The target was the HTH-type transcriptional regulator RutR from Aureliella helgolandensis: MRLTDRKRAAIIAAAIGAFAEHGFDNTSMDQIAQGAGASKTTVYNHFPTKDDLFTAIIQQMITQADVSLEYPYDASIPLEQQLSHIAKTITSAVSAPEFQSLARIVFSRIIAAPQYGGLLAEQTDLLDAKVVAWLRAAHRDGQISVPQPELAAEQFIGTLVSYALWLPLMNFTKKMHTTSQEAFLNEVVTRFLKAYAPK

The starting design was a 76-residue minibinder: MSFFSRPIEMMQFIYENIDDFDDDFDDDDDSQKDFVKSLQKNGIDKKKAKKFVKKMLKSLENQFNYYNYFLFLADQ

Predicted structure:
Amino acid sequence: MRLTDRKRAAIIAAAIGAFAEHGFDNTSMDQIAQGAGASKTTVYNHFPTKDDLFTAIIQQMITQADVSLEYPYDASIPLEQQLSHIAKTITSAVSAPEFQSLARIVFSRIIAAPQYGGLLAEQTDLLDAKVVAWLRAAHRDGQISVPQPELAAEQFIGTLVSYALWLPLMNFTKKMHTTSQEAFLNEVVTRFLKAYAPK
Amino acid sequence: MSFFSRPIEMMQFIYENIDDFDDDFDDDDDSQKDFVKSLQKNGIDKKKAKKFVKKMLKSLENQFNYYNYFLFLADQ
């Protein structure tokens, strides 16, 4: 890793900590520089504004979710096994404590500053594409009937992310103690494949 | 459309219309203070932040409704 990459990462890490502790509006670039062990000049060279730092945090959140999403379709592997792997990968990524900390910072700020909603939507469209590609390949192979793969991907991912991210973020996990995550994932996969069974 | 887009739109709708919703919430429910505190750190007063989280949770629970993934299998 180059020295400038380590300085950039330290600045982003300091910003994450400061935004989590004080909130966006109550955090100064000077505080971020102090937390990163960097000069103000160094911080401004990497991030001209506090908004540029927030954008970098959004990008880190998306990259962290995207890195674990590799689903090449394989006709030789049972369909349920492949889709179960996708479900486990998605839920593990968004339920990770590090991801949930980033999500809390990002989504609590977006409510107060809705202009970031468009940026976030642009960055997250790419995450759906890998599941869409898998569904399209399984459909072409005749294993499922999915005439609208983008809609089906949204239904699948949306159910999983609501369980693993959105509901825990809003405190639904206390009500979900009686259902194991594994049992929930298996149920989603089974019902999805029944709903989209070949015709 | 992204798997974040629908909840983000839901959050924006709830927040834009927060004053139109009833203030009927249970003040002794402290189980998810972290997100309420994050909203407060972004300038949203505590009462409004709690109301927002409660309305958002209710909307997510309705969307997540245990029977949603049975819709594709339901017979009339």
């Amino acid at each position: 890793m180059r020295l400038t990459d380590r300085k950039r990462a330290a600045i982003i890490a300091a910003a994450i900590g400061a935004f989590a502790e004080h909130g966006f509006d109550n955090t100064s670039m000077d505080q971020i520089a102090q937390g990163a062990g960097a000069s103000k000049t160094t911080v401004y060279n990497h991030f001209p504004t506090k908004d540029d730092l927030f954008t970098a945090i959004i990008q880190q959140m998306i990259t962290q979710a995207d890195v674990s999403l590799e689903y090449p379709y394989d006709a030789s592997i049972p369909l349920e096994q492949q889709l179960s792997h996708i479900a486990k990968t998605i839920t593990s990524a968004v339920s990770a404590p590090e991801f949930q900390s980033l999500a809390r910072i990002v989504f609590s700020r977006i409510i107060a500053a809705p202009q970031y909603g468009g940026l976030l939507a642009e960055q997250t469209d790419l995450l759906d594409a890998k599941v869409v590609a898998w569904l399209r390949a399984a459909h072409r192979d005749g294993q499922i009937s999915v005439p609208q793969p983008e809609l089906a991907a949204e239904q699948f991912i949306g159910t999983l992310v609501s369980y693993a991210l959105w509901l825990p973020l809003m405190n639904f996990t206390k009500k979900m103690h009686t259902t194991s995550q594994e049992a929930f994932l298996n149920e989603v996969v089974t019902r999805f494949l029944k709903a989209y069974a070949p015709k | 459309m992204s798997f974040f887009s629908r909840p983000i739109e839901m959050m924006q709708f709830i927040y834009e219309n927060i004053d139109d919703f009833d203030d009927d919430f249970d003040d002794d429910d402290d189980s998810q203070k972290d997100f309420v505190k994050s909203l407060q750190k972004n300038g949203i007063d505590k009462k409004k932040a709690k109301k927002f989280v409660k309305k958002m949770l209710k909307s997510l629970e309705n969307q997540f409704n245990y029977y949603n993934y049975f819709l594709f299998l339901a017979d009339q």

The site was largely helical. Its centre was a hydrophobic surface formed by the target's Phe107, Ile111, Trp166 and Met170, bordered by charged residues such as Arg104, Arg109, Asp128 and Glu154. The binder met it with three helices. All structures and binding effects described here were computed, and none was measured.

The first variant had alanine in place of the binder's Tyr15, methionine in place of Leu60 and tyrosine in place of Glu61, and was predicted to bind worse than the starting design. The original side chains had rested on the target's Ile111, Trp166 and Phe172, respectively, and Glu61 had formed a salt bridge with its Lys175. No reliable pose emerged to show which change mattered.

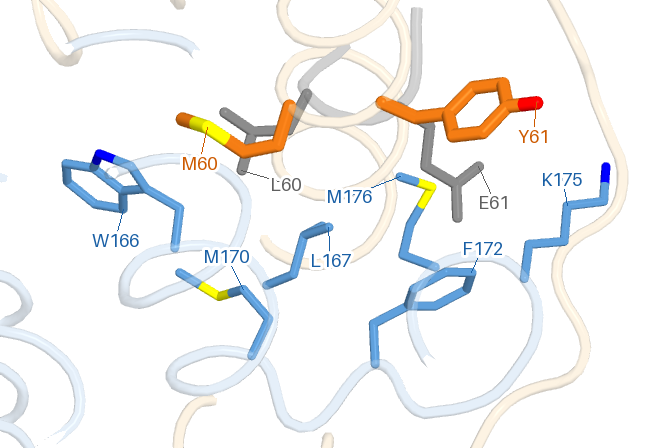
Methionine in place of Leu60 and tyrosine in place of Glu61 near the target's Trp166, Phe172 and Lys175, with old side chains gray, new ones orange and target residues blue. Dashes in these pictures mark polar contacts in a single prediction; the text counts only contacts that most of the models share.

Histidine in place of Phe64, threonine in place of Phe70 and asparagine in place of Leu73, all in helix 3, were together computed to be neutral for affinity. His64 kept the target's Phe184 but let go of Ser162, Leu167 and Met176, suggesting that those contacts contributed little. The other two positions had no lasting contact before or after.

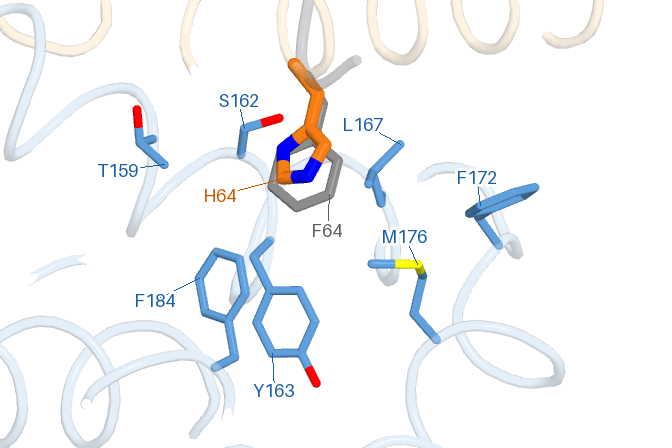
Histidine in place of Phe64 beside the target's Ser162, Leu167, Met176 and Phe184.

With threonine in place of Ser2, leucine in place of Phe4 and tyrosine in place of Gln32, predicted affinity fell. Thr2 preserved the hydrogen bond to the target's Thr124, and position 32 still only grazed the surface. Leu4, in helix 1, traded the target's Leu127 and Leu165 for Leu120, perhaps fitting that hydrophobic patch less well.

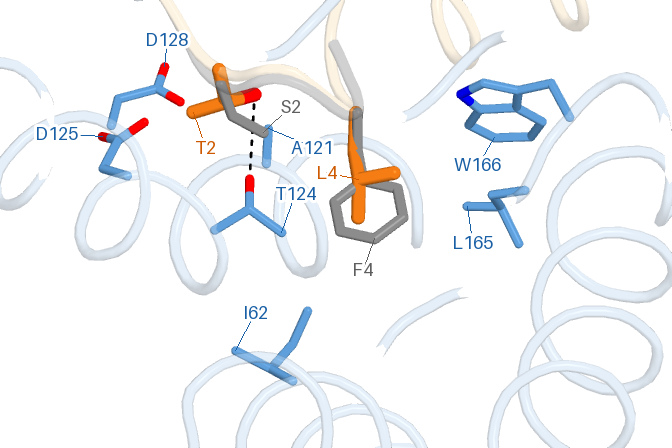
Leucine in place of Phe4 and threonine in place of Ser2 near the target's Thr124, Asp128 and Trp166.

The variant with lysine in place of Met1, leucine in place of Phe35 and aspartate in place of Glu61 was predicted to bind worse. It gave no dependable pose. In helix 2, Phe35 had spanned the target's Arg104, Phe107, Ser108, Ile111, Leu169 and Met170, which a smaller leucine might struggle to cover. The shorter Asp61 might also have fallen short of the target's Lys175.

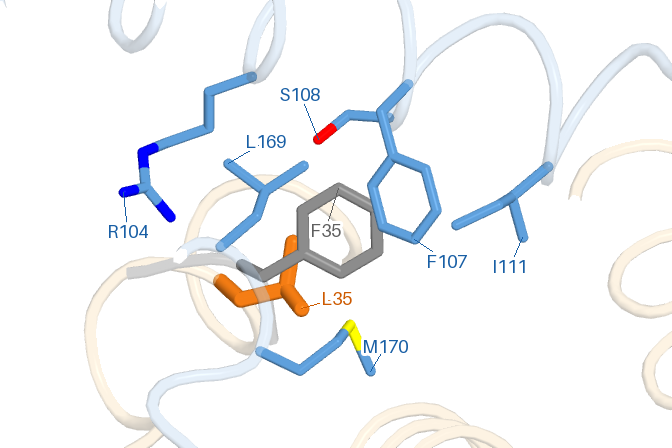
Leucine in place of Phe35 among the target's Arg104, Phe107, Ile111 and Met170.

Serine in place of Met11, glutamate in place of Asp29 and isoleucine in place of Gln32 gave a worse prediction than the running best, still the starting design. The pose was uncertain. The two loop positions had contributed little contact, whereas Met11 had reached from helix 1 to the target's Phe107, Ile111 and Trp166. A small polar serine would probably leave that space unfilled.

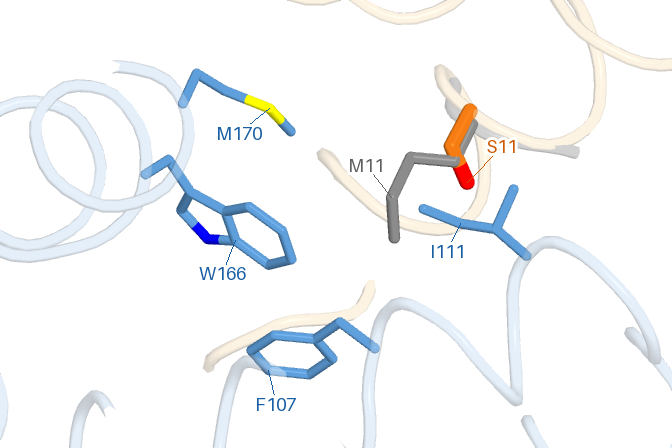
Serine in place of Met11 facing the target's Phe107, Ile111 and Trp166.

Asparagine in place of Asp34, leucine in place of Phe72 and phenylalanine in place of Leu73 were computed to reduce affinity. Asn34 still lay against the target's Arg104, Leu72 picked up its Arg191, and Phe73 stayed clear. The contacts offered no explanation, although removing a negative charge beside an arginine may have been costly.

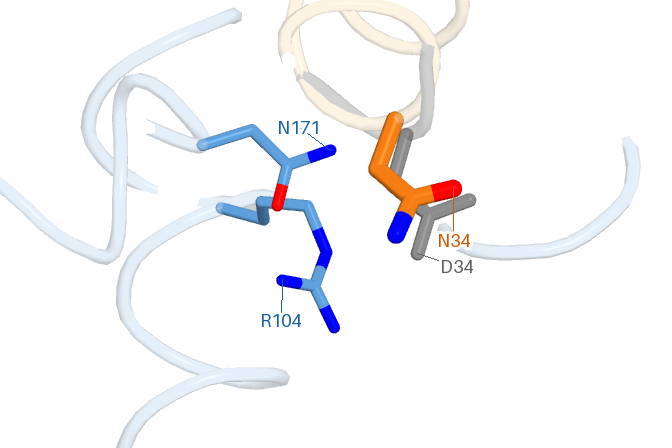
Asparagine in place of Asp34 near the target's Arg104 and Asn171.

When the binder took tryptophan in place of Ser2, tyrosine in place of Phe4 and arginine in place of Met11, its predicted affinity fell sharply. No pose could be trusted. Trp2 removed the hydroxyl that had bonded to the target's Thr124, while Tyr4 and Arg11 brought a hydroxyl and a charge to positions that had faced its Phe107 and Trp166, where burying either would probably be expensive.

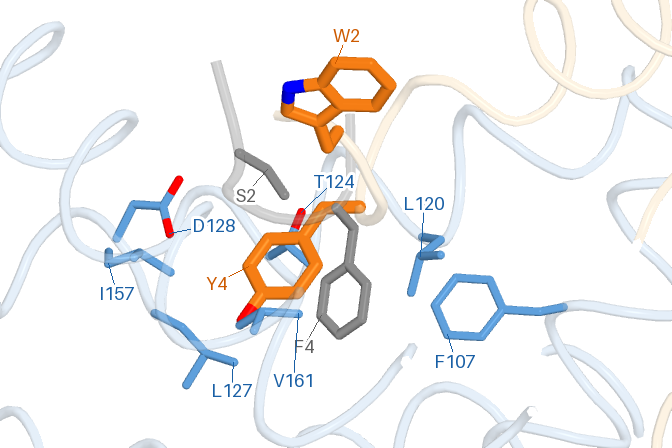
Tyrosine in place of Phe4 and tryptophan in place of Ser2 near the target's Phe107, Thr124 and Leu127.

The variant with threonine in place of Gln32, leucine in place of Phe64 and histidine in place of Tyr69 was predicted to bind about as well as the running best. Leu64 exchanged the ring's contacts for the target's Thr159, again suggesting a permissive position. Thr32 only brushed the target, and His69 stayed away from it.

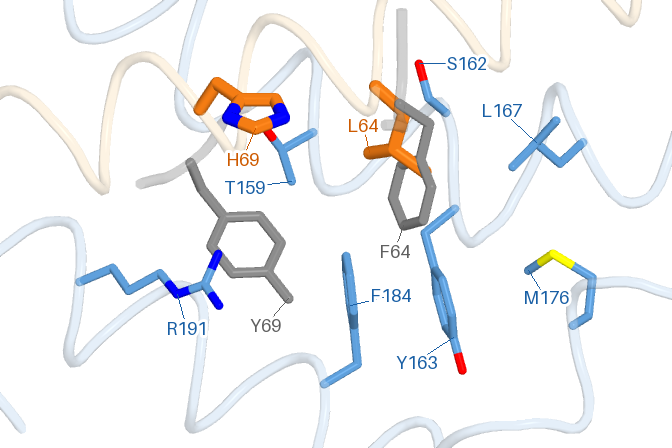
Leucine in place of Phe64 and histidine in place of Tyr69, with the target's Thr159, Phe184 and Arg191.

Against the running best, asparagine in place of Ile44, isoleucine in place of Leu60 and isoleucine in place of Phe70 came out worse in the prediction. Ile60 actually added the target's Leu167 and Met170 to its contact with Trp166. However, Asn44 lost a glancing contact with the target's Ile111, and the binder's Phe3 and Lys41 lost hydrogen bonds. Isoleucine, branched close to the backbone, may have sat awkwardly in helix 3.

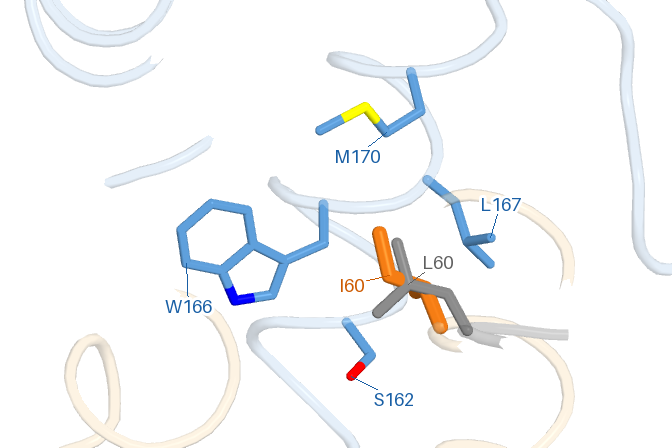
Isoleucine in place of Leu60 beside the target's Trp166, Leu167 and Met170.

Tyrosine in place of Phe3, methionine in place of Phe4 and phenylalanine in place of Met56 were computed to enhance affinity, and this variant became the running best. Tyr3 kept the old ring's contacts and added packing against the target's Thr124 and Asp128, a polar edge that could suit a hydroxyl. Met4 held the target's Phe107, Thr124 and Trp166 but lost Leu127 and Leu165, so those losses alone probably did not explain the earlier Leu4 result. Phe56, in helix 3, reached the target's Trp166 as well as Met170. Better coverage of that tryptophan was a plausible benefit, though no mutation was tested alone.

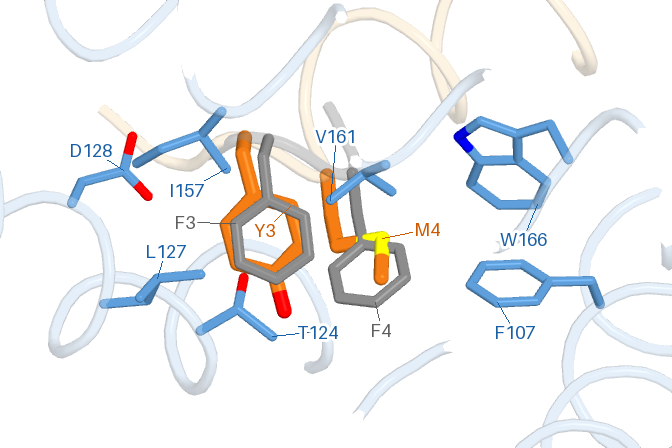
Tyrosine in place of Phe3 and methionine in place of Phe4 among the target's Phe107, Thr124, Asp128 and Trp166.

That design was then given alanine in place of Ile8, arginine in place of Tyr15 and glutamine in place of Asn42, and predicted affinity dropped steeply. Ala8 no longer reached the target's Phe107, Gly117 or Leu120, and Arg15 left its Ile111. Gln42 kept the hydrogen bond to the target's Ser108 but lost the one to the Phe24 backbone. The pose shifted, probably because helix 1 had lost hydrophobic support.

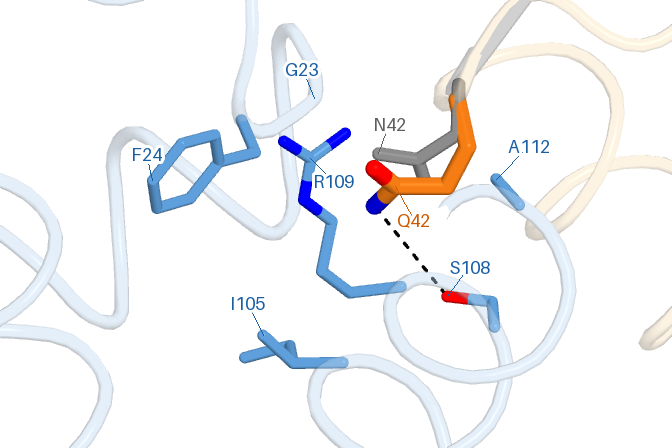
Glutamine in place of Asn42 near the target's Phe24, Ser108 and Arg109.

The variant with leucine in place of Met11, leucine in place of Phe56 and isoleucine in place of Leu60 was predicted to bind far worse. No convincing pose was found. All three original residues had touched the target's Trp166, so the surface around it seemed to need a particular shape as well as hydrophobicity.

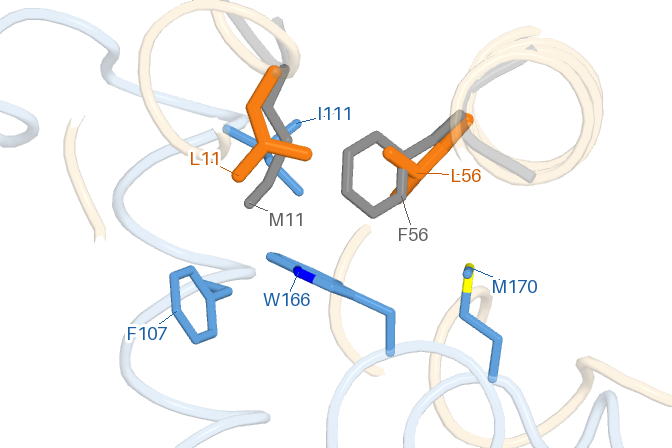
Leucine in place of both Met11 and Phe56, around the target's Phe107, Ile111, Trp166 and Met170.

Isoleucine in place of Ser31, alanine in place of Ser38 and isoleucine in place of Leu71 gave a better prediction than the running best, and all three were carried forward. Ile31 only skimmed the target, but its loop neighbours Asp30 and Gln32 gained backbone hydrogen bonds with the target's Phe172 and Met170. Ala38 kept the contact with the target's Arg104 and may have steadied helix 2. Ile71 settled against the target's Gln155 and Phe192, where leucine had made only glancing contacts. Any of these could have helped.

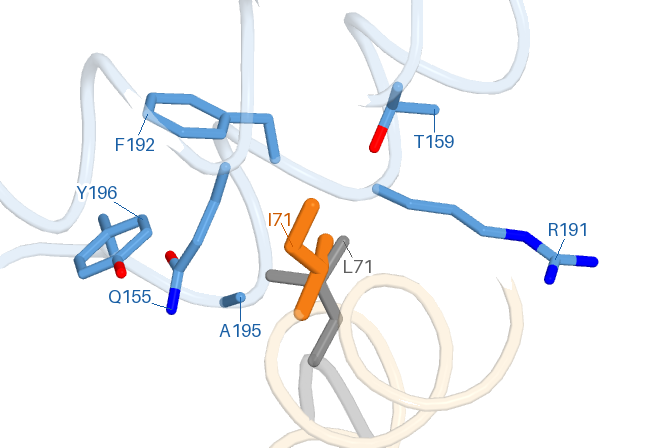
Isoleucine in place of Leu71 near the target's Gln155, Arg191 and Phe192.

Valine in place of Phe52, methionine in place of Leu60 and tyrosine in place of Phe72 were computed to reduce affinity greatly. Val52 fell short of the target's Ile111, Met60 moved from its Trp166 to Leu167, and Tyr72 lost a faint contact with its Arg191. Helix 3 thus lost part of its hold on the hydrophobic centre, which was the likeliest cause.

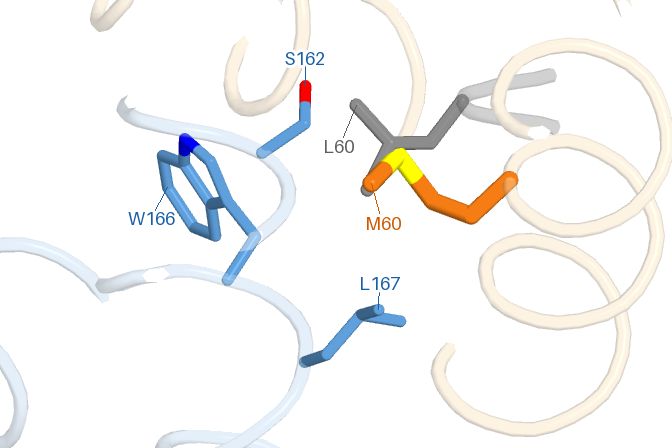
Methionine in place of Leu60 beside the target's Ser162, Trp166 and Leu167.

With glutamine in place of Asp34, arginine in place of Ala38 and valine in place of Ile44, predicted affinity fell a long way. The pose was unresolved. Asp34 and Ala38 had both lain against the target's Arg104, so removing an acid and adding a bulky positive side chain probably caused repulsion or crowding. Valine also shortened the side chain that had met the target's Ala112.

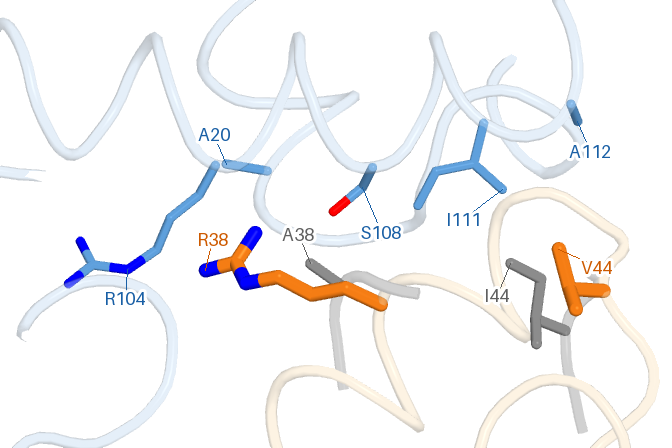
Arginine in place of Ala38 and valine in place of Ile44 near the target's Arg104 and Ala112.

The variant with leucine in place of Met11, serine in place of Gln32 and glutamate in place of Asn42 was predicted to bind about as well as the running best, and was not kept. Glu42 gave up the hydrogen bond to the target's Ser108 but formed a salt bridge with Arg109 and bonded to the Phe24 backbone. Ser32 retained the backbone bond to the target's Met170. Leu11 held the target's Ile111 and Trp166 but lost Phe107, so gains and losses may have cancelled.

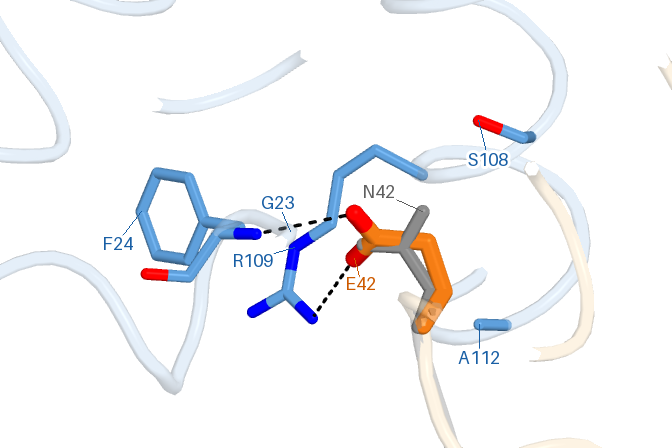
Glutamate in place of Asn42 near the target's Phe24, Ser108 and Arg109.

Tyrosine in place of Met11, glutamine in place of Leu57 and isoleucine in place of Asp75 were predicted to be far worse than the running best. Tyr11 bonded to the backbone of the target's Phe107 but left Trp166. Gln57 loosened its hold on the target's Met170 and Asn171, and the binder's Asp30 lost its backbone bond. Ile75 gained packing on the target's Lys194, evidently too little to compensate.

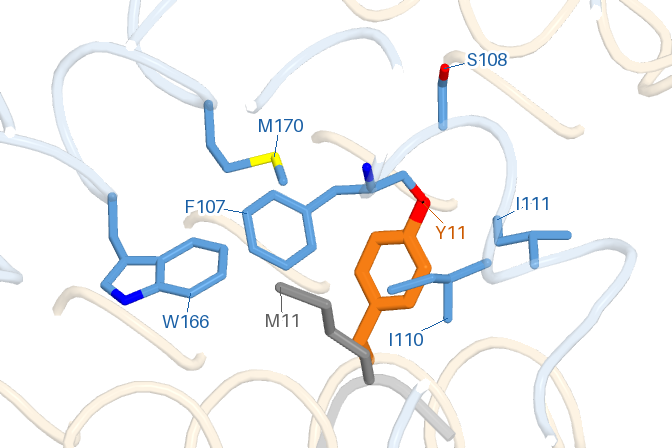
Tyrosine in place of Met11 among the target's Phe107, Ile110, Ile111 and Trp166.

Methionine in place of Pro7, serine in place of Gln32 and glutamate in place of Asn42 were computed to enhance affinity, and were kept. Glu42 again paired with the target's Arg109 and bonded to the Phe24 backbone, while Ser32 added a hydrogen bond to the backbone of the target's Leu169. Met7 touched the target's Trp166 as proline had, but may have allowed a more regular helix 1. The earlier neutral variant shared Ser32 and Glu42, so the difference lay in adding Met7, retaining Met11, or both.

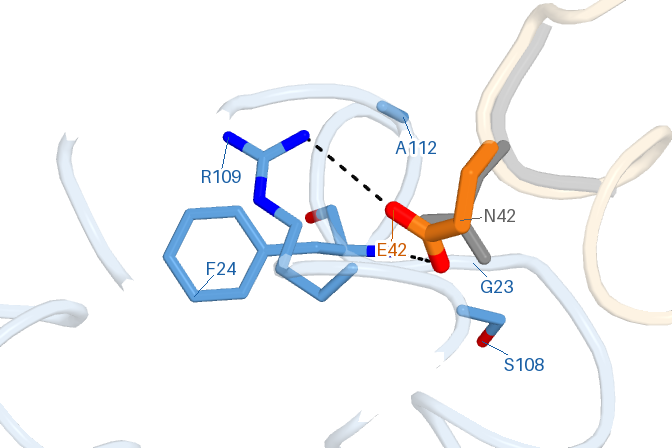
Glutamate in place of Asn42 beside the target's Gly23, Phe24, Ser108 and Arg109.

This was the best design overall, with a confidently modelled interface and far better predicted binding than the start. Its mutations were Tyr3, Met4, Met7, Ile31, Ser32, Ala38, Glu42, Phe56 and Ile71, and its sequence was: MSYMSRMIEMMQFIYENIDDFDDDFDDDDDISKDFVKALQKEGIDKKKAKKFVKKFLKSLENQFNYYNYFIFLADQ

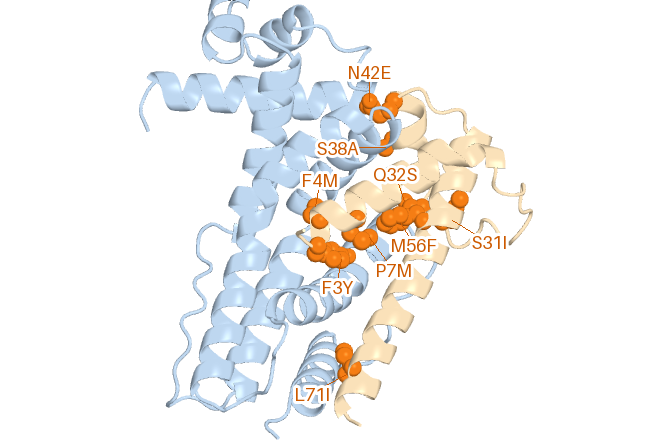
The whole final complex, with the target pale blue, the binder pale orange and side chains that differ from the start as orange spheres.

The predictions favored, above all, well-fitted hydrophobic coverage of the target's Phe107, Ile111, Trp166 and Met170. The binder supplied it with methionines at 4, 7 and 11, aromatic rings at 15, 35, 52 and 56, and leucines at 57 and 60, with Ile8 covering the neighbouring Leu120. Around the rim, they favored tyrosine at 3 near the target's Asp128, serine at 32 to bond with the target's backbone, aspartate at 34 and a small residue at 38 beside its Arg104, and glutamate at 42 opposite its Arg109. Binder positions 64 and 69 appeared tolerant.

Because mutations came in groups, these preferences remained inferences. The predictions argued against shrinking the central side chains, putting polar or charged groups at 11, replacing Leu60 even with another hydrophobic residue, and placing a positive charge beside the target's Arg104.